# Interface edits in a minibinder against a group 1 truncated hemoglobin

The starting design is a 66-residue minibinder whose three helices and adjoining loops lie against the target, a group 1 truncated hemoglobin from Pseudomonadota. Every structure and binding outcome described here is a computational prediction, not a measurement.

Target sequence: MMATTIFERAGGFSAVRKIVADFYDRLLDDVTLQKYFANIDMARLIDHQTQFVSSMMGGPGEVSNDSLRKAHERLNINKADFIKLAGILRDTLEDHGLPDEAVQHIYDAVMARETFIVSKK

Starting binder sequence: SDKEEEIKKVAEEYFKDLSDFLKRVEESGKETEEIYKEYMKMMKKYKDWFESNGVDFMSVPELLKR

Co-folded model of the target and the binder:
Amino acid sequence: MMATTIFERAGGFSAVRKIVADFYDRLLDDVTLQKYFANIDMARLIDHQTQFVSSMMGGPGEVSNDSLRKAHERLNINKADFIKLAGILRDTLEDHGLPDEAVQHIYDAVMARETFIVSKK
Amino acid sequence: SDKEEEIKKVAEEYFKDLSDFLKRVEESGKETEEIYKEYMKMMKKYKDWFESNGVDFMSVPELLKR
Repeated sequence: MMATTIFERAGGFSAVRKIVADFYDRLLDDVTLQKYFANIDMARLIDHQTQFVSSMMGGPGEVSNDSLRKAHERLNINKADFIKLAGILRDTLEDHGLPDEAVQHIYDAVMARETFIVSKK
Repeated sequence: SDKEEEIKKVAEEYFKDLSDFLKRVEESGKETEEIYKEYMKMMKKYKDWFESNGVDFMSVPELLKR
């Protein structure tokens, strides 16, 4: 019997999509972060990003660090904005009832990828 | 160009298929191993296609910006 993943414990794709939708709603409400999402179909972005977040939670699929870097390099995300974004994700996960250790695991996974997401400025 | 238009068309197909999958999962309330295998086949198909055409898969939402 394989260990139960955070993805399974959270309730699978259905639950993760709700978390991701709430996360992006919070990002769009943030005056310093909303600029990164101009002119994007948010429903499509939420669906697309559900796969990435699911993967970080141990669900189906994989996302390489090189692919993360390529996807974010044109956004010019700075360190302060990245830290804020990661904090909003942590808060969203907590509000959706994930246990502290699961929240910390996901937060650490995101923070470990800072160099692939944050622009070299 | 014709290639650029083809890439955008495939991106629209991808988002439709992904949306349909996520909607079906939510409506059925079932996430079985068979459904996850179906998901992985769909994602591999689109990922392989985009990357073989020079498009990074994580960047696909940017292709349909208004």

The binder's first helix sets Tyr14, Phe15 and Leu18 along the target helix bearing Arg44, Asp47, His48 and Gln51. Binder Phe21, Leu22, Tyr36 and Tyr39 gather around target Phe13, beside the binder's loop residue Glu31. In the second helix, Met40 meets the target's Pro60 loop and Met43 rests against target Gln51. Binder Asp56 hydrogen-bonds to target Ser67, the third helix begins at target His48, and the tail reaches target Asn39. Each variant is made from the best design so far, called the incumbent.

## 1. Leu18 to Phe and Glu31 to Asp

By the model's reckoning, the variant with Leu18 to Phe and Glu31 to Asp is about as good a binder as the incumbent. Phe18 lies against target Asp47, as leucine does. The shorter Asp31 keeps the hydrogen bond to the backbone of target Phe13 but loses that to Ser14. It also gives up its packing against Phe13, which binder Ile35 now touches, perhaps in compensation. Neither edit is kept.

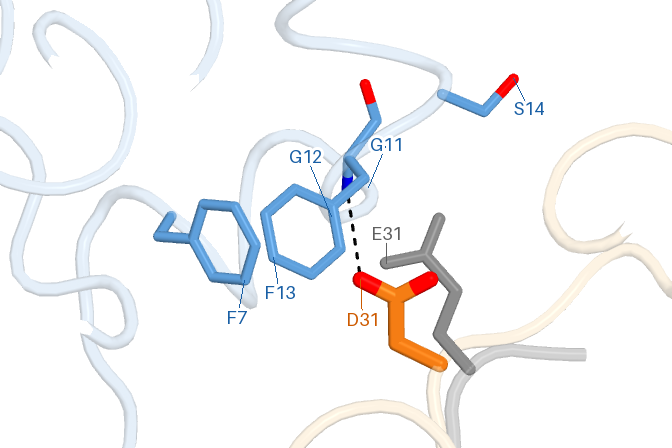
Binder Glu31 (gray) to Asp (orange), with target residues including Gly12, Phe13 and Ser14 in blue. Here and below, any dashes link polar atoms that lie close in one sampled model; the discussion ignores those that don't recur across predictions.

## 2. Leu64 to Ile

The predicted interaction between the target and the Leu64 to Ile variant is essentially unaffected. Either isomer rests against target Arg44 from the third helix, which suggests that this contact is insensitive to where the side chain branches. Leu64 stays.

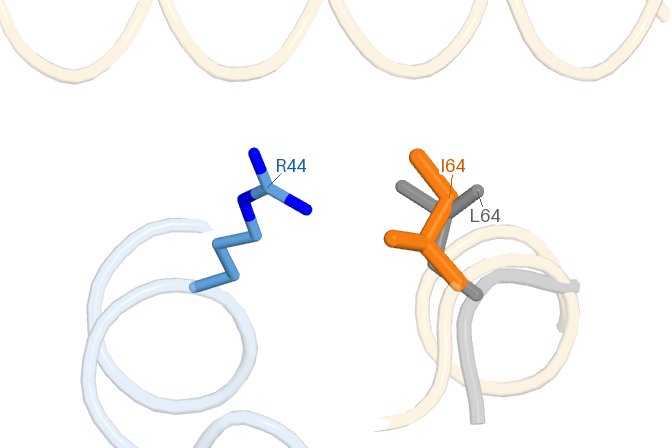
Binder Leu64 to Ile, beside target Arg44.

## 3. Phe15 to Trp and Glu26 to Ser

All told, the variant with Phe15 to Trp and Glu26 to Ser is predicted to bind the target more weakly. In the first helix, Trp15 still meets target Arg44 and His48, while position 26 only grazes the target before and after. Binder Phe57 loses its backbone hydrogen bond to target His48, and binder Tyr39 gains a bond to target Gln51. The larger indole may disturb the fit around His48, but the edits cannot be separated, and both are dropped.

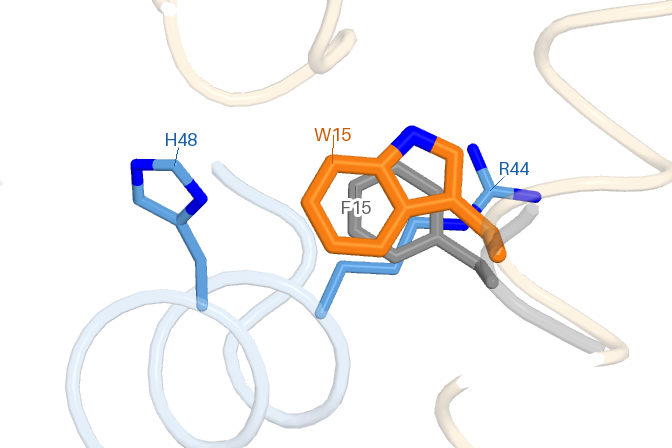
Binder Phe15 to Trp, with target Arg44 and His48.

## 4. Phe57 to Met

In comparison to the incumbent, the binder carrying Phe57 to Met shows little change in predicted affinity. At the start of the third helix, Phe57 contacts target His48 and Gln51 and bonds to His48 through its backbone. Met57 merely brushes His48, and binder Phe15 also loses contact with that histidine. The contacts do not explain why these losses cost so little. Phe57 is retained.

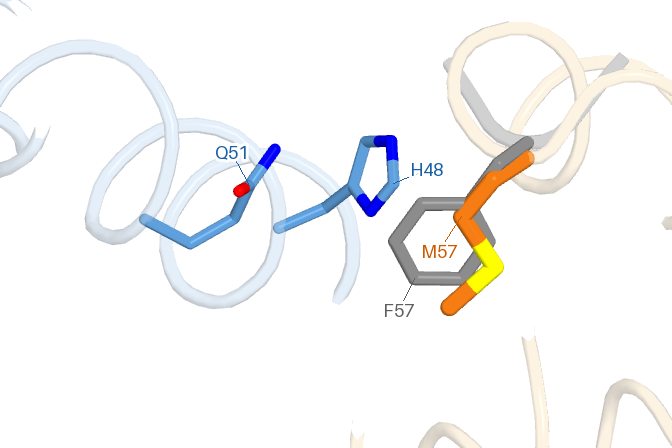
Binder Phe57 to Met, near target His48 and Gln51.

## 5. Pro61 to Gly

Carrying Pro61 to Gly, the binder forms a modelled interaction that roughly matches the incumbent's. Glycine gives up the proline ring's contacts with target Leu45 and His48, and the backbone bonds from binder Phe57 and Met58 to His48 disappear. New contacts may offset this loosening of the third helix: binder Glu26 hydrogen-bonds to target Ser14, while binder Leu22 and Glu62 reach target Thr50 and Arg74, respectively. The incumbent stands.

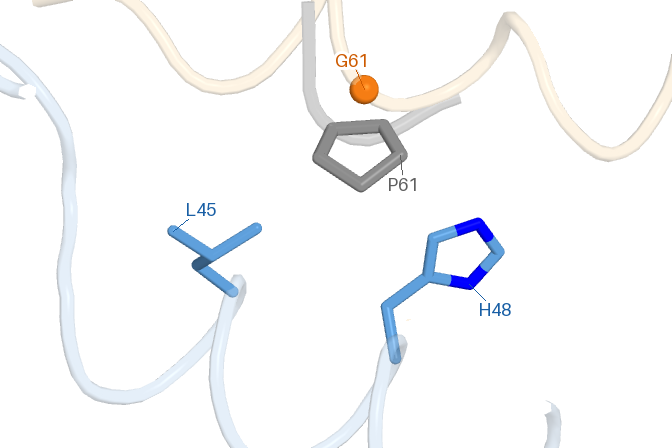
Binder Pro61 to Gly, with target Leu45 and His48.

## 6. Glu31 to Leu

By the model's reckoning, the Glu31 to Leu variant is a far weaker binder than the incumbent. Glutamate hydrogen-bonds to the backbone of target Phe13 and Ser14 at the start of a helix, where exposed amide groups suit a carboxylate. Leucine makes nonpolar contact with target Phe7 and Phe13 but cannot accept those bonds, and binder Tyr36 loses contact with both rings. The edit probably both uncaps the target helix and disrupts neighbouring packing. It is discarded.

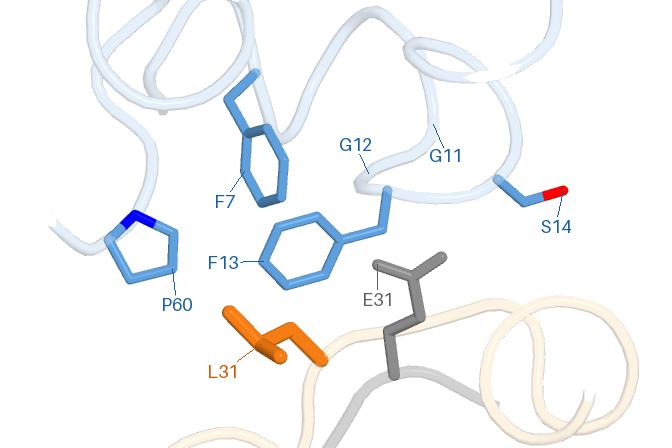
Binder Glu31 to Leu, among target Phe7, Phe13, Ser14 and Pro60.

## 7. Tyr39 to Met

The computed interaction between the target and the Tyr39 to Met variant is about the same as the incumbent's. From the second helix, methionine still reaches target Phe13 but no longer Pro60. Among other shifts, binder Leu22 leaves target Phe13 and binder Met58 gains target Ala71. The tyrosine ring thus appears dispensable, although the edit is not adopted.

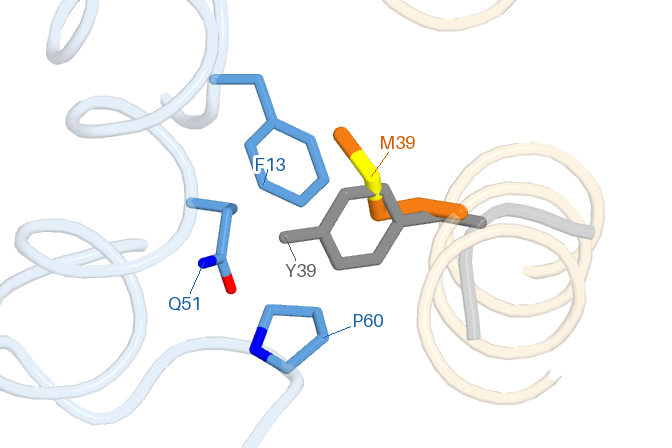
Binder Tyr39 to Met, with target Phe13, Gln51 and Pro60.

## 8. Val25 to Leu and Tyr36 to Ile

All told, the variant with Val25 to Leu and Tyr36 to Ile is expected to bind much as the incumbent does. Leu25 settles against target Phe13, which valine only skims, while Ile36 keeps target Phe13 and Pro60 but loses Phe7. Binder Phe21 and Leu22 both lose contact with Phe13, so its hydrophobic surroundings seem rearranged without net benefit. Neither edit goes forward.

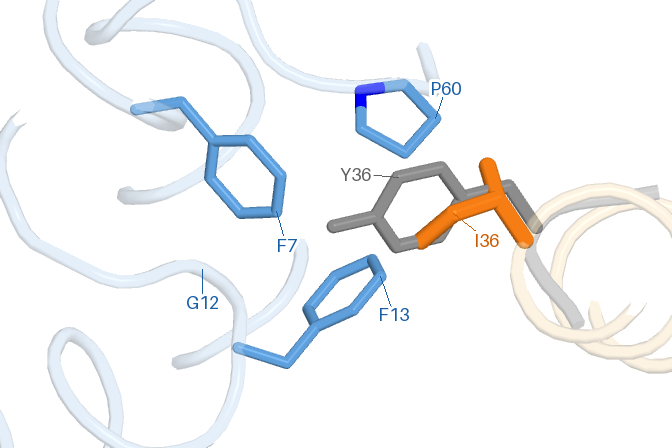
Binder Tyr36 to Ile, with target Phe7, Gly12, Phe13 and Pro60.

## 9. Glu31 to Gly

In comparison to the incumbent, the binder carrying Glu31 to Gly shows a loss of predicted affinity. Glycine makes no lasting target contact, and the bonds to the backbone of target Phe13 and Ser14 vanish with no contact changes elsewhere. Together with the aspartate and leucine variants, this suggests that the carboxylate itself matters, and that leucine's larger penalty comes from also disturbing binder Tyr36. Glu31 stays.

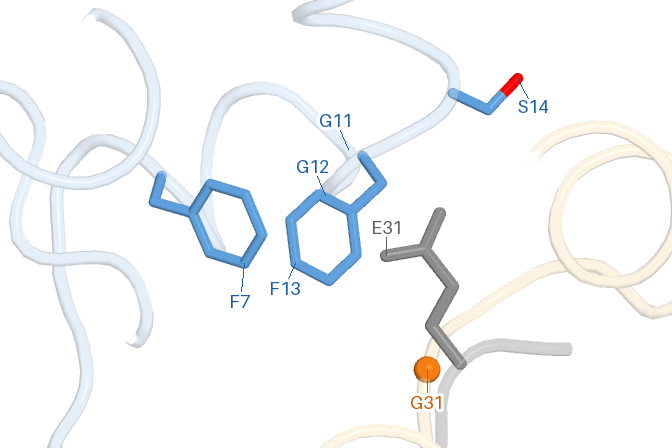
Binder Glu31 to Gly, near target Gly12, Phe13 and Ser14.

## 10. Asp56 to Asn

Carrying Asp56 to Asn, the binder forms an interaction predicted to be stronger than the incumbent's. Both residues, in the loop before the third helix, hydrogen-bond to target Ser67 and lie against it and Lys70. Asparagine adds a bond to the Ser67 backbone. Unlike a carboxylate, its amide can donate to a carbonyl oxygen, which plausibly explains the gain. This variant becomes the incumbent.

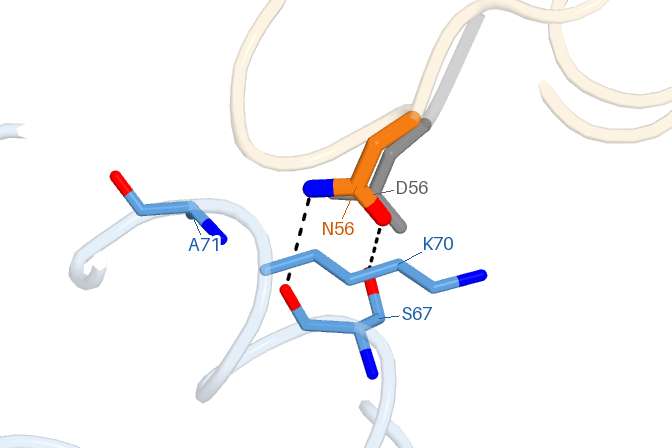
Binder Asp56 to Asn, with target Ser67, Lys70 and Ala71.

## 11. Phe15 to Glu

By the model's reckoning, the Phe15 to Glu variant is a much weaker binder than the incumbent. Glutamate remains against target Arg44 but forms no hydrogen bond with it, despite their opposite charges. Binder Leu22 gains target Thr50, while the backbone bond between binder Arg66 and target Asn39 is lost. The site may need a nonpolar face against the arginine, and the loosened tail may add to the cost. Phe15 is retained.

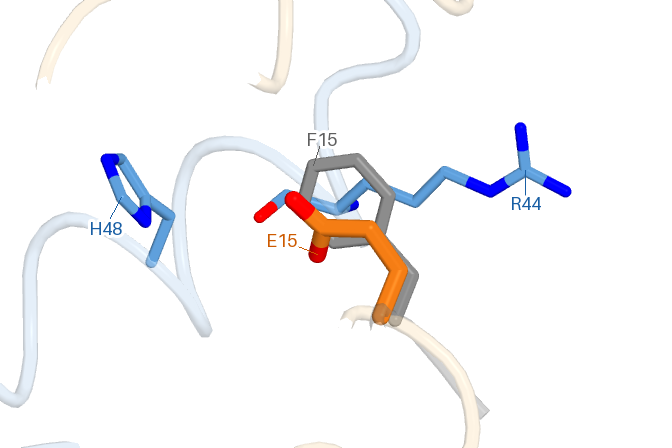
Binder Phe15 to Glu, beside target Arg44 and His48.

## 12. Glu62 to Ile and Lys65 to Leu

With Glu62 to Ile and Lys65 to Leu, the binder's predicted interaction with the target suffers. In the third helix, Glu62 makes only glancing contact with target Ile40 and Leu75, and isoleucine finds no stable partner. In the tail, Leu65 meets target Ile40 as lysine does. These small differences do not explain the decline or show which edit causes it. Both are dropped.

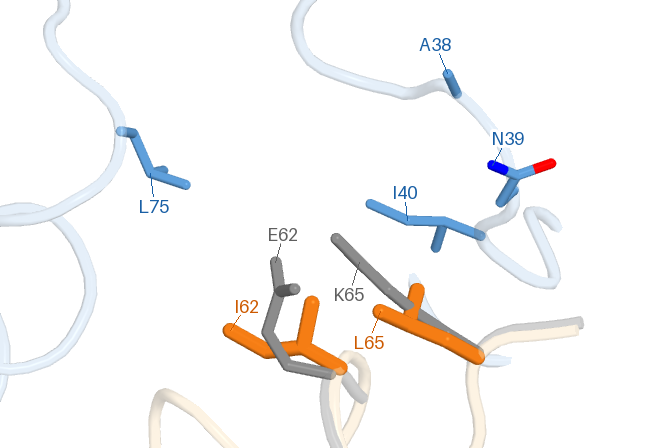
Binder Lys65 to Leu and Glu62 to Ile, with target Ala38, Asn39, Ile40 and Leu75.

## 13. Tyr39 to His

All told, the Tyr39 to His variant is predicted to bind the target more strongly. Histidine keeps the contact with target Phe13 and exchanges that with Pro60 for a hydrogen bond to Gln51. Binder Met58 gains target Leu68, while binder Leu22 leaves target Phe13. Since methionine at position 39 also keeps Phe13 but brings no gain, the advantage may lie in a compact ring that offers a polar group as well. His39 joins Asn56 in the incumbent.

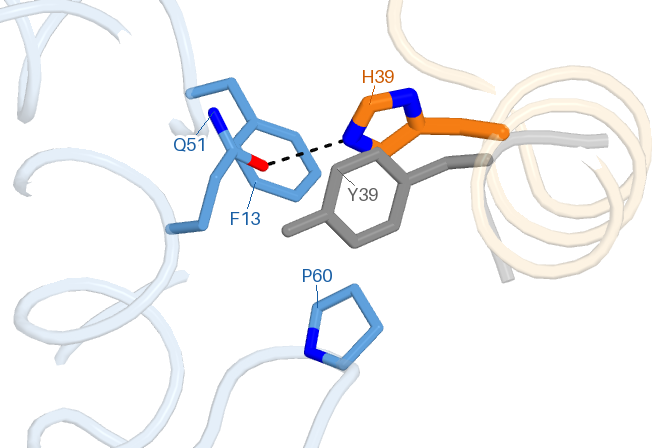
Binder Tyr39 to His, with target Phe13, Gln51 and Pro60.

## 14. Lys65 to Arg

In comparison to the incumbent, the binder carrying Lys65 to Arg shows no appreciable change in computed affinity. Arginine preserves the tail's contacts with target Asn39 and Ile40 and adds hydrogen bonds to the backbone of target Tyr36 and Ala38. At the interface's edge, such bonds may do little more than replace those with water. The edit is not kept.

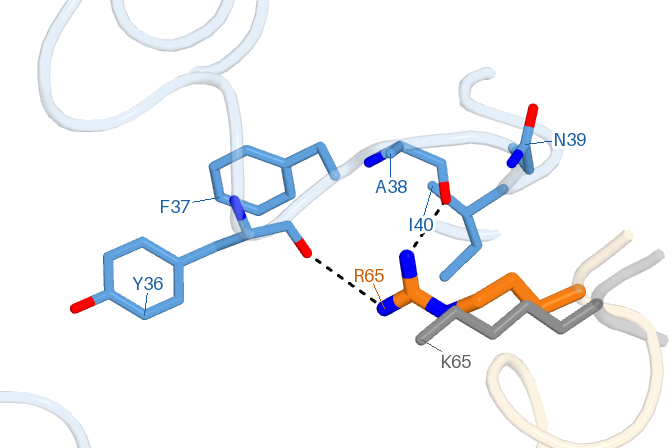
Binder Lys65 to Arg, alongside the target segment from Tyr36 to Ile40.

## 15. Leu22 to Phe and Lys65 to Arg

Carrying Leu22 to Phe and Lys65 to Arg, the binder forms a modelled interaction about equal to the incumbent's. In the first helix, Phe22 retains target Arg17 and Asp47 and extends to Phe13 and Thr50. Arg65 repeats its bonds to the target backbone, and binder Tyr14 regains a bond to target Gln51. Because Arg65 alone is neutral, the larger ring apparently adds little despite its wider reach. The incumbent is unchanged.

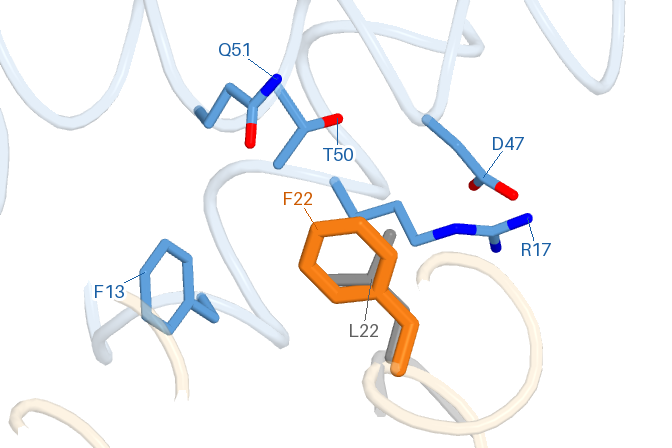
Binder Leu22 to Phe, among target Phe13, Arg17, Asp47 and Thr50.

## 16. Met43 to Arg and Lys65 to Met

By the model's reckoning, the variant with Met43 to Arg and Lys65 to Met is a stronger binder than the incumbent. Where Met43 simply rests against target Gln51, Arg43 reaches from the second helix to lie against target Phe52 and hydrogen-bond to target Ser55 and the backbone of target Pro60 and Glu62. A guanidinium group is well suited to such a cluster of oxygen atoms.

Met65 keeps lysine's contacts with target Asn39 and Ile40. Elsewhere, binder Tyr14 bonds to target Gln51, binder His39 now nestles against that glutamine, and binder Leu22 trades target Arg17 for Phe13. The contacts change most at position 43, but no variant isolates either edit, so the gain belongs to the pair. Both are kept.

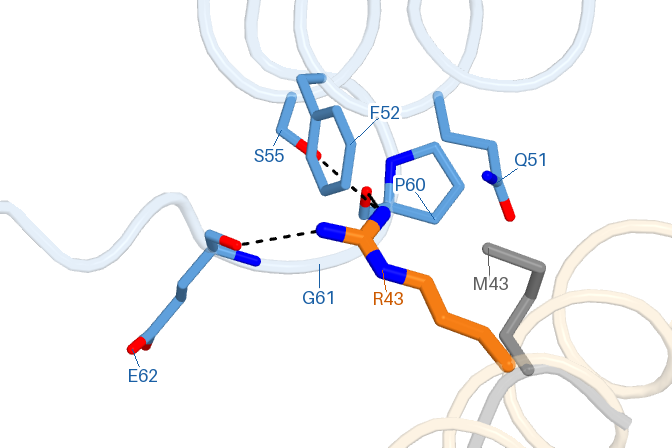
Binder Met43 to Arg, with target Gln51, Phe52, Ser55, Pro60 and Glu62.

## The resulting design

The best design overall combines Tyr39 to His, Met43 to Arg, Asp56 to Asn and Lys65 to Met. It is predicted to bind far better than the starting design, and its interface is modelled with confidence.

Final binder sequence: SDKEEEIKKVAEEYFKDLSDFLKRVEESGKETEEIYKEHMKMRKKYKDWFESNGVNFMSVPELLMR

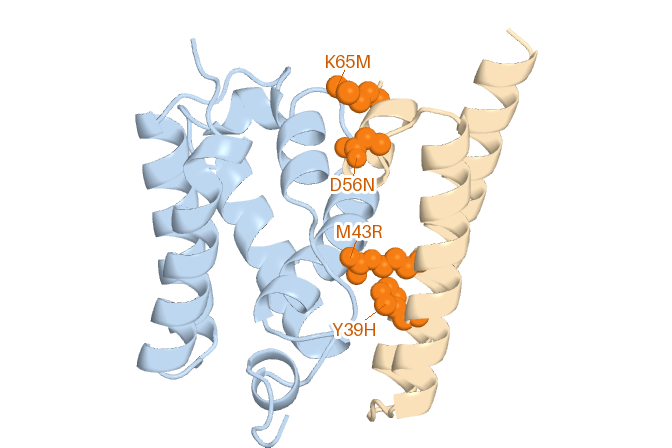
The final complex, with the target pale blue, the binder pale orange and side chains that differ from the start as orange spheres.

## What the predictions favor

The predictions favor a hydrophobic core bordered by polar side chains that meet the target's backbone. Binder Phe21, Leu22 and Tyr36 surround target Phe13, while binder Tyr14, Phe15, Phe57, Met58 and Pro61 gather at target His48. Position 15 fares best with phenylalanine among the residues tried, whereas positions 18, 22, 36, 57 and 64 appear to tolerate other nonpolar side chains.

Among the polar positions, the models prefer a carboxylate at 31 to cap the target's Phe13 helix, an amide at 56 for target Ser67, and a small polar ring at 39 between target Phe13 and Gln51. They also favor arginine at 43, facing target Ser55 and the Pro60 loop, in combination with methionine at 65.

The predictions argue against removing the carboxylate at 31, especially for leucine, and against introducing one at 15. They also disfavor the binder pairs Trp15 with Ser26 and Ile62 with Leu65. Extra contacts alone, such as those of binder Phe22 and Arg65, do not ensure a gain in predicted affinity.